The target was an RNA polymerase sigma-70 region 2 domain-containing protein from Paenibacillus.

Target sequence (residues cited without a prefix): MDTDELIELVRLHGKSIYGFCYKLTGNKEDTDDLYQETFLKAVKLRPKMDASRNPKAFLISIAIRLHDRRAFGRSAVSGCV

Starting antibody Fv (heavy chain H: and light chain L:, each numbered sequentially): VH: QVQLVQSGAEVKKPGSSVKVSCKASGGTSRALVISWVRQAPGQGLEWMGWIVNLGGIPNYAQKFQGRVIITADESSNTAYMELNSLKSEDTAVYYCAKLEFKRDKKNPDSYVFVLDIWGQGTMVTVSS VL: DIVLTQTPLSLPVSLGDQASISCRSSQSTVDDDDDGYIHWYLQKPGQSPKLLIYKDSNRASGVPDRFSGSGSGTDFTLKISRVEAEDLGVYFCSQITPDFRATFGAGTKLELK

Co-folded model of the target and the binder:
Amino acid sequence: MDTDELIELVRLHGKSIYGFCYKLTGNKEDTDDLYQETFLKAVKLRPKMDASRNPKAFLISIAIRLHDRRAFGRSAVSGCV
Amino acid sequence: QVQLVQSGAEVKKPGSSVKVSCKASGGTSRALVISWVRQAPGQGLEWMGWIVNLGGIPNYAQKFQGRVIITADESSNTAYMELNSLKSEDTAVYYCAKLEFKRDKKNPDSYVFVLDIWGQGTMVTVSS
Amino acid sequence: DIVLTQTPLSLPVSLGDQASISCRSSQSTVDDDDDGYIHWYLQKPGQSPKLLIYKDSNRASGVPDRFSGSGSGTDFTLKISRVEAEDLGVYFCSQITPDFRATFGAGTKLELK
């Protein structure tokens, strides 16, 4: 893992992506997990993200993909029904 | 079971702008990823850009960068596409389409996102 | 930038014929989910495109089994085993990038001889 690359991405985009992850999940625990996974995936995909020339939209697409893969598990976390 | 309903046909003069709406109904997802795709008469499909209704961050095709503005209103589940400085070659049907998560039937650990649900289309005619 | 090349651009058939439509992608990479897979649409006159096949070979809901998709790498094929009148229209192949950018082939018009 390239720690410097991760730190730079979080510094540039962290606040906006955290807010987006919170809108997706609705709670802090799930937001923190989604946020972390989003940026870890972004480091792996850095060349494609740089080529897109729209890193914020690219990060949002990563968050949506990860969130939708986990969607069924989230209803169990709420404990309702 | 999401349905996309678009605003009505428009006739515009060159140099003006058009704003087409796309309202999503019947869905339960918080995030709606809406793409805009146009089709000139007798021609193929041309992707213009996408937006998610949460956060309002658009992503544009390079061809339309600077002329298209895509926005979304989370409270009304409506996306908008505005095309400026219209020319006759912008005459087309403009579609909105929702990006859907779908699993592979043979391998449920594999999946895709695909444009599955389409609006009815909005004819925009640009003529003198 | 992905380019999808469809052949043929026009495919005249008789009802009951087998039809085959090709889509070639300029890029062969399938990685990190959702990259490099082909989707197929049918657009009938005056209608919106309708999804037929997703992820190369998966039939969408309500699509009859006479439609099949296959292929890998850069070369993909849609086959119709016995063409019916309701199958006439324009077929598009499509790919979506990891950041949700869509690309479409130019289309193949399936029409009666």

All structures and binding effects described here were computed, and none was measured experimentally.

## Mutant 1: CDR-H2

H:I57N+H:N59R was predicted to bind far worse than the starting design, the first baseline. H:I57 had packed against K56 and I60, while H:N59 hydrogen-bonded to N54 and touched A57. The mutant could not be placed reliably, so lost hydrophobic packing and a bulky cation near K56 were only possible explanations.

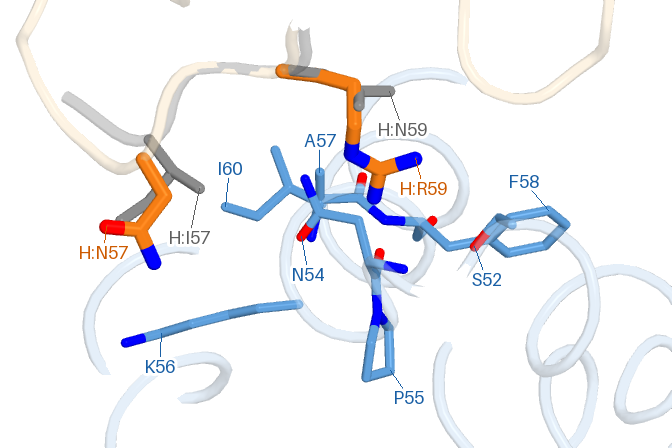
H:I57N+H:N59R laid onto the baseline pose near N54, K56, A57 and I60, with old side chains gray, new ones orange and target residues blue. Dashes in these pictures mark polar contacts in a single prediction; only those that persist from model to model count as bonds in the text.

## Mutant 2: CDR-L1

L:D33Y ranked about level with the baseline and was not kept. The aspartate had only grazed R65, whereas the tyrosine rested on L45. That hydrophobic contact may have been offset nearby, where L:D34 stopped packing on R65 and L:D35 lost its salt bridge to K48.

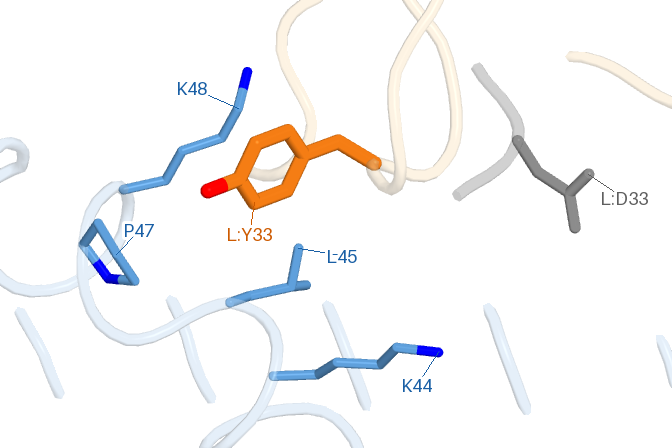
L:D33Y near K44, L45 and K48, with the old binder laid onto the new pose.

## Mutant 3: CDR-H3

With H:F101Y+H:Y111H, predicted affinity rose, and this mutant became the baseline. Both original rings had packed on R69. H:Y101 also reached D68 and F72, H:H111 moved to F72, and H:F113 added contact with I64, although L:D34 no longer packed on R65. Broader coverage of this helix, including aromatic packing on F72, probably helped, but neither change could be credited alone.

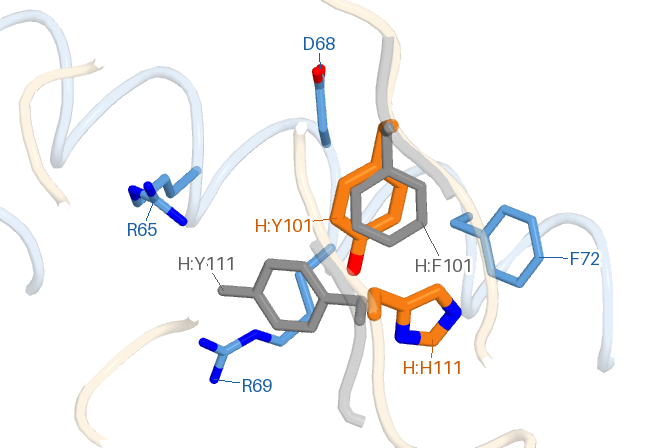
H:F101Y+H:Y111H beside R65, D68, R69 and F72.

## Mutant 4: CDR-L1

L:D35E left predicted affinity essentially unchanged and was set aside. The longer glutamate kept the salt bridge to K48 and added packing against it. A flexible lysine could presumably pair with either acid.

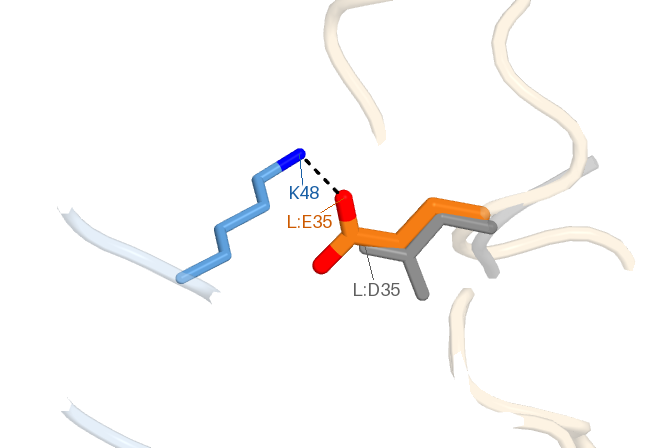
L:D35E next to K48.

## Mutant 5: CDR-H1, CDR-H2 and CDR-L1

H:V33F+H:W50L+L:D32W was expected to be a much weaker binder than the baseline. H:F33 extended the valine's I64 contact to F20, I60 and V81. L:W32, replacing an aspartate that scarcely reached L45, packed on K41, L45, F58, I62 and R65 and made a backbone hydrogen bond to K48.

However, H:L50 held none of the tryptophan's contacts with A57, I60 and S61. The binder shifted, separating H:V52 from F20 and I64 and H:L54 from L24. The new rings apparently could not make up for the disturbed CDR-H2 packing.

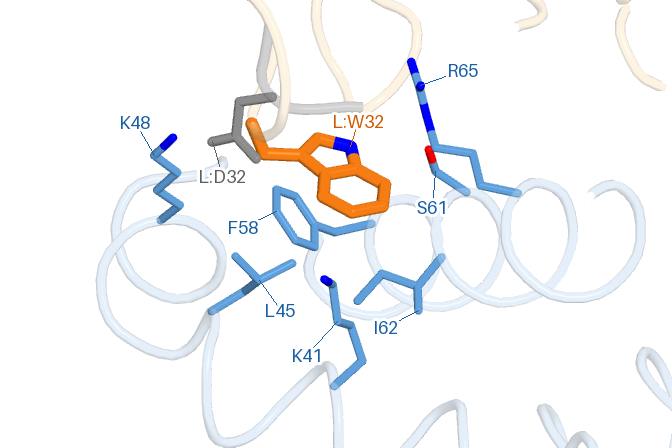
L:D32W among K41, L45, F58, I62 and R65, with the old binder laid onto the new pose.

## Mutant 6: CDR-L3

L:F100Y was expected neither to help nor to hurt, and the baseline stood. The phenylalanine had packed on S61, I64 and R65. The tyrosine packed only on S61 but hydrogen-bonded to its backbone, in what looked like an even trade. Contacts elsewhere were both gained and lost.

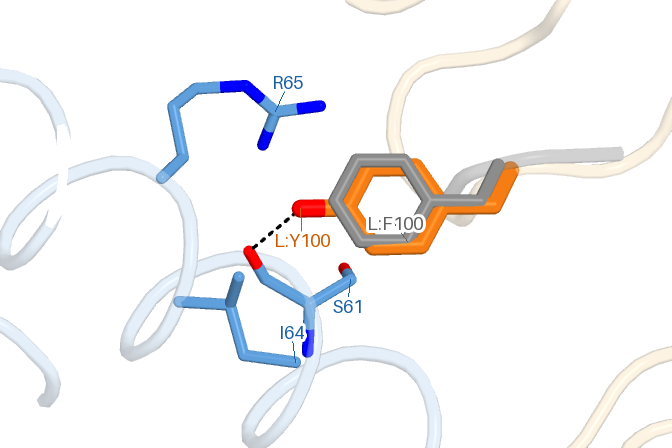
L:F100Y beside S61, I64 and R65.

## Mutant 7: CDR-H1

Predicted affinity fell sharply with H:R30F. The arginine had packed on L24 and hydrogen-bonded to the backbone of L24 and T25, at the end of a helix where exposed carbonyls suit a positively charged donor. Phenylalanine could not form those bonds and lay against F72 instead. The pose moved, and H:W50 lost I60 and H:V52 lost I64, suggesting that the arginine had helped position the heavy chain.

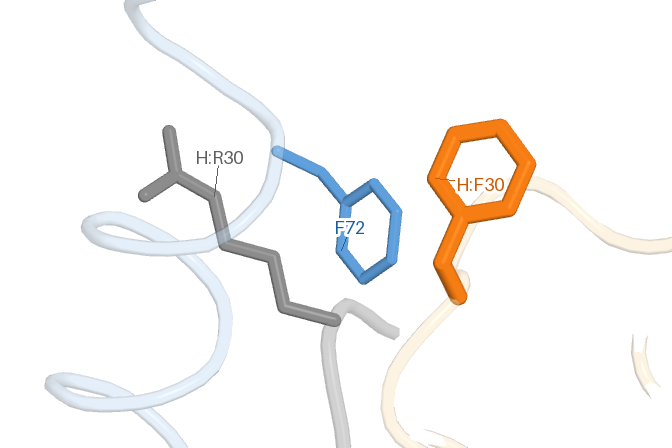
H:R30F near F72, with the old binder laid onto the new pose.

## Mutant 8: CDR-H2

H:W50I ranked far below the baseline. The indole had covered A57, I60 and S61, but isoleucine made no lasting target contact. H:V52 also traded I64 for I60, and H:N59 lost A57. Like leucine in mutant 5, isoleucine seemed too short to reach a surface whose small side chains left room for a broad ring.

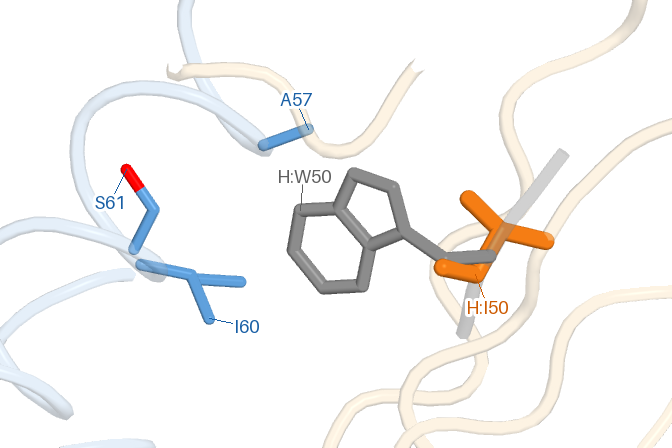
H:W50I opposite A57, I60 and S61.

## Mutant 9: CDR-L3

L:D99I was predicted to bind much worse. Isoleucine retained the aspartate's packing on F58 and added S61, but the hydrogen bond between H:N59 and N54 disappeared. That loss may have contributed, although the contacts did not clearly explain so large a drop.

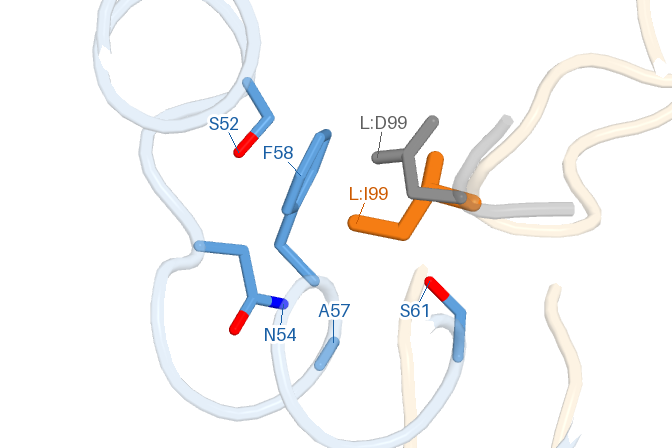
L:D99I near N54, F58 and S61.

## Mutant 10: CDR-H2

H:V52I was expected to hurt binding severely. Both side chains packed on F20 and I64, but H:W50 lost I60 and L:D33 lost a salt bridge to R69. Valine may already have filled this hydrophobic site, so that even one extra carbon displaced other contacts.

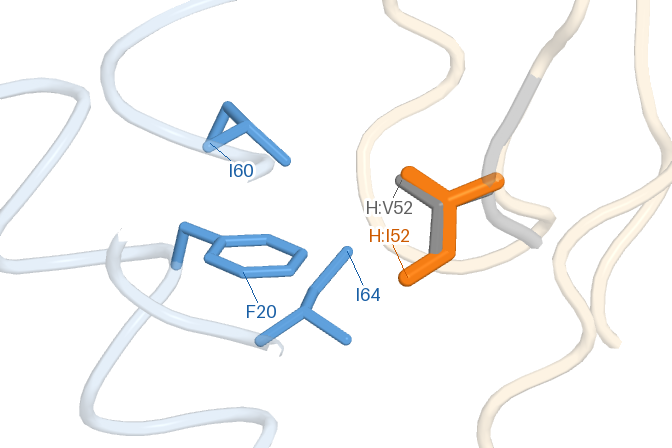
H:V52I against F20, I60 and I64.

## Mutant 11: CDR-H2 and CDR-H3

H:P58S+H:H111Y+H:F113Y ranked higher and replaced the baseline. H:S58 preserved the proline's backbone hydrogen bond to N54, and neighbouring H:N59 gained packing there. H:Y111 restored the starting residue while staying on F72, so histidine was not required. H:Y113 kept R65 but exchanged packing on I64 and D68 for a hydrogen bond to D68.

The hydroxyl suited that acidic partner, though its contribution was not isolated. The gain came despite H:W50 losing I60 and L:D34 losing a salt bridge to R65.

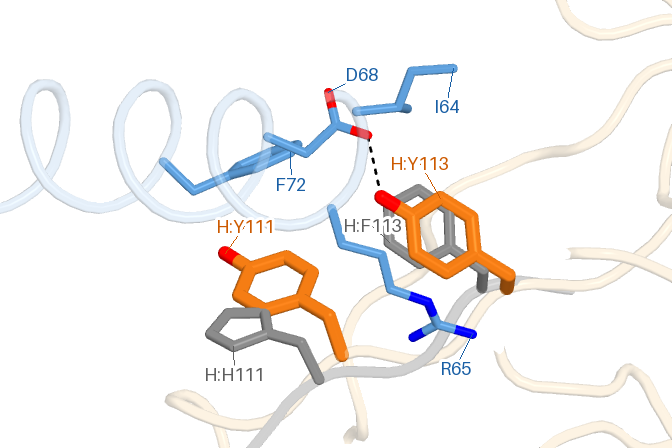
H:F113Y+H:H111Y beside I64, R65, D68 and F72.

## Mutant 12: CDR-L1

L:D34E was predicted to bind about as well as the baseline and was not adopted. The acid switched its salt bridge from K48 to R65, while L:D33 lost one to K41. With several basic residues in reach, the loop appeared able to change partners at little cost.

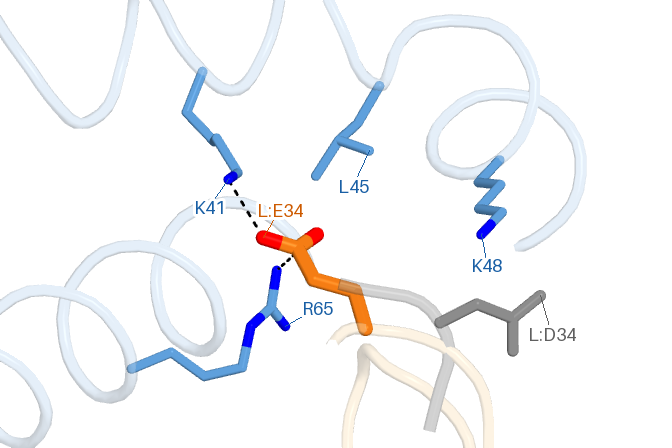
L:D34E among K41, L45, K48 and R65.

## Mutant 13: CDR-L3

L:D99W+L:F100M lowered predicted affinity. The tryptophan added K48 and S52 to the aspartate's F58 contact. The methionine kept S61 and I64 but lacked the phenylalanine's packing on R65. L:T97 also lost its backbone hydrogen bond to R65, and H:I57 left K56. A looser hold on R65 may have mattered, but mutant 6 had tolerated similar losses, so the bulk of L:W99 was also a possible cause.

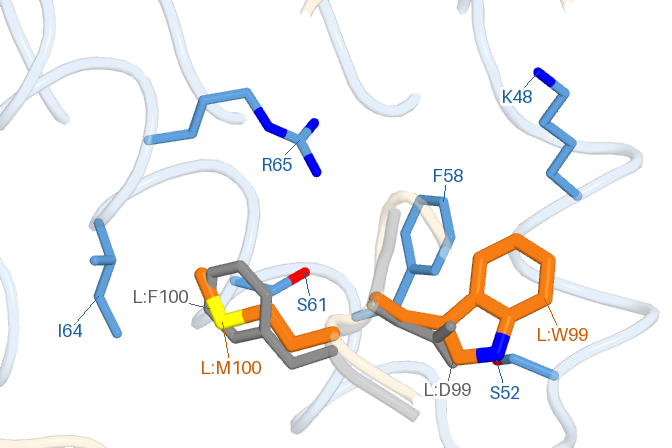
L:D99W+L:F100M near K48, F58, S61, I64 and R65.

## Mutant 14: CDR-H2 and CDR-L3

H:G55S+H:I57V+L:D99V ranked alongside the baseline, which was retained. H:S55 packed on F20, where the glycine had only brushed K23. H:V57 matched the isoleucine's contacts with K56, A57 and I60, and L:V99 stayed on F58. CDR-H2 gained contacts with I60 and K23, while CDR-L1 lost salt bridges to R65 and R69. The aspartate at L:99 was thus dispensable in this combination, suggesting that size mattered there more than charge.

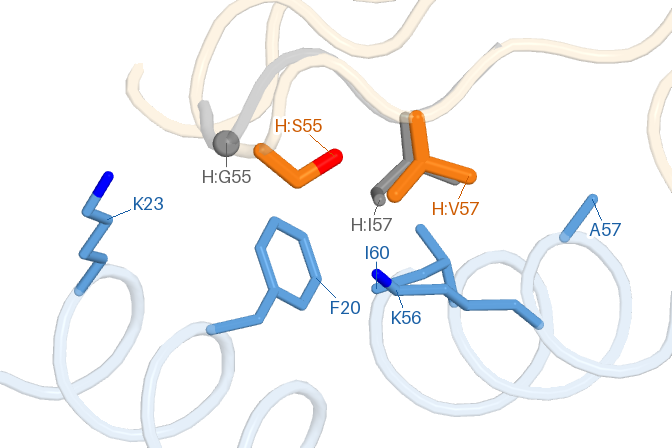
H:I57V+H:G55S near F20, K23, K56, A57 and I60.

## Mutant 15: CDR-H2 and CDR-H3

H:I57V+H:N59R+H:Y101D ranked far lower and yielded no dependable pose. In the baseline, H:I57 lay on K56, A57 and I60, H:N59 hydrogen-bonded to N54, and H:Y101 packed on D68 and F72. Because mutant 14 had tolerated H:I57V, suspicion fell on H:N59R, shared with mutant 1, and on H:Y101D, which would replace a ring with a negative charge beside D68.

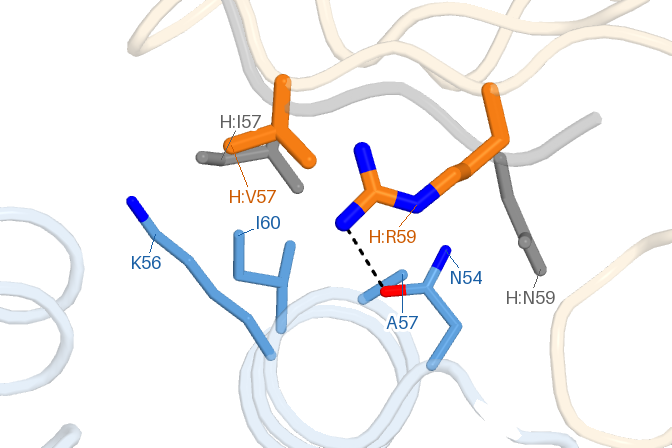
H:I57V+H:N59R laid near N54, K56, A57 and I60.

## Mutant 16: CDR-H3

H:L99G was expected to be a stronger binder and was carried forward as the baseline. Neither residue steadily touched the target. Elsewhere, H:V33 regained I64, H:Y101 took over from H:Y113 in hydrogen-bonding to D68, and L:D1 formed a salt bridge with R53, while H:I57 lost K56 and L:D33 lost K41. The benefit was presumably indirect, with glycine giving the base of the loop room or flexibility to settle.

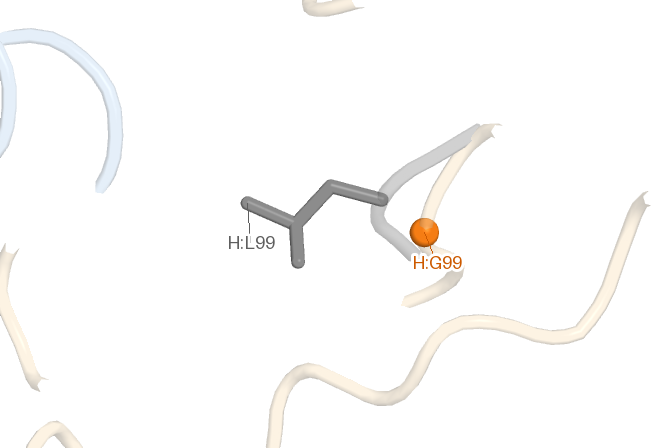
H:L99G with the old binder laid onto the new pose and no target residue close enough to be drawn.

## Mutant 17: CDR-H1, CDR-H2 and CDR-H3

H:R30Y+H:L54Y+H:Y113F was predicted to bind worse than the baseline. H:Y30 packed on D68, abandoning the arginine's packing and backbone hydrogen bond at L24. H:Y54 retained the leucine's contacts with F20, K23 and L24, while H:F113 hardly reached R65, on which the tyrosine had packed. Losing the arginine was a plausible cause, as in mutant 7, though the changes were not separated.

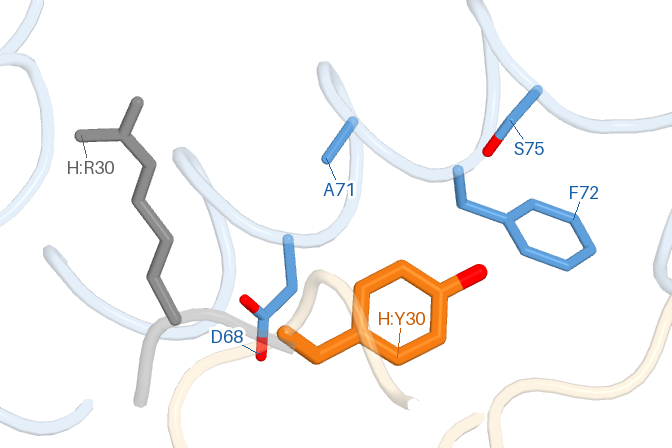
H:R30Y near D68, A71, F72 and S75, with the old binder laid onto the new pose.

## Final design and target preferences

Mutant 16 was the best design overall, ranking far above the start with a confidently predicted interface. Its net changes were H:P58S+H:L99G+H:F101Y+H:F113Y.

Final sequence: VH: QVQLVQSGAEVKKPGSSVKVSCKASGGTSRALVISWVRQAPGQGLEWMGWIVNLGGISNYAQKFQGRVIITADESSNTAYMELNSLKSEDTAVYYCAKGEYKRDKKNPDSYVYVLDIWGQGTMVTVSS VL: DIVLTQTPLSLPVSLGDQASISCRSSQSTVDDDDDGYIHWYLQKPGQSPKLLIYKDSNRASGVPDRFSGSGSGTDFTLKISRVEAEDLGVYFCSQITPDFRATFGAGTKLELK

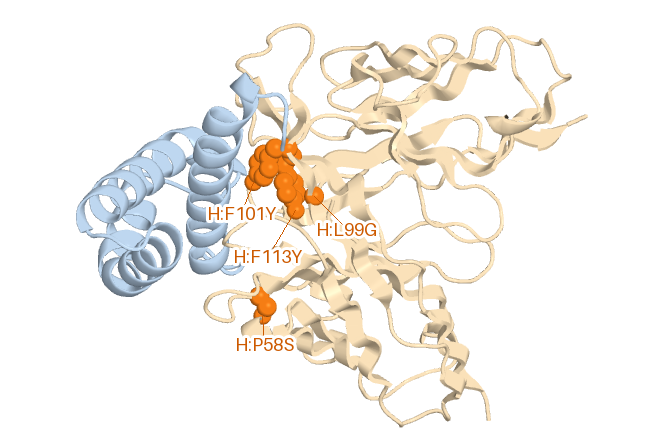
The final complex, with the target pale blue, the binder pale orange and side chains that differ from the start as orange spheres.

The predictions favored a closely fitted hydrophobic centre: a large ring at H:50 over A57, valine at H:52 against F20 and I64, and nonpolar side chains at H:33, H:54 and H:57 covering I64, L24 and I60. Around it, they favored arginine at H:30 for the backbone near L24 and asparagine at H:59 for N54. The best design placed tyrosines at H:101, H:111 and H:113 along R65, D68 and F72, with glycine at H:99 at the base of that loop.

On the light chain, phenylalanine or tyrosine suited L:100 beside S61, and a compact residue suited L:99 beside F58. Acidic CDR-L1 residues complemented K41, K44, K48 and R65, although no particular salt bridge appeared decisive.

The predictions argued against smaller aliphatic residues at H:50, isoleucine at H:52 or L:99, and aromatics at H:30. They also disfavored arginine at H:59 and tryptophan at L:99, though these were tried only in combinations. Bulk that added local contacts while disturbing the existing fit was best avoided.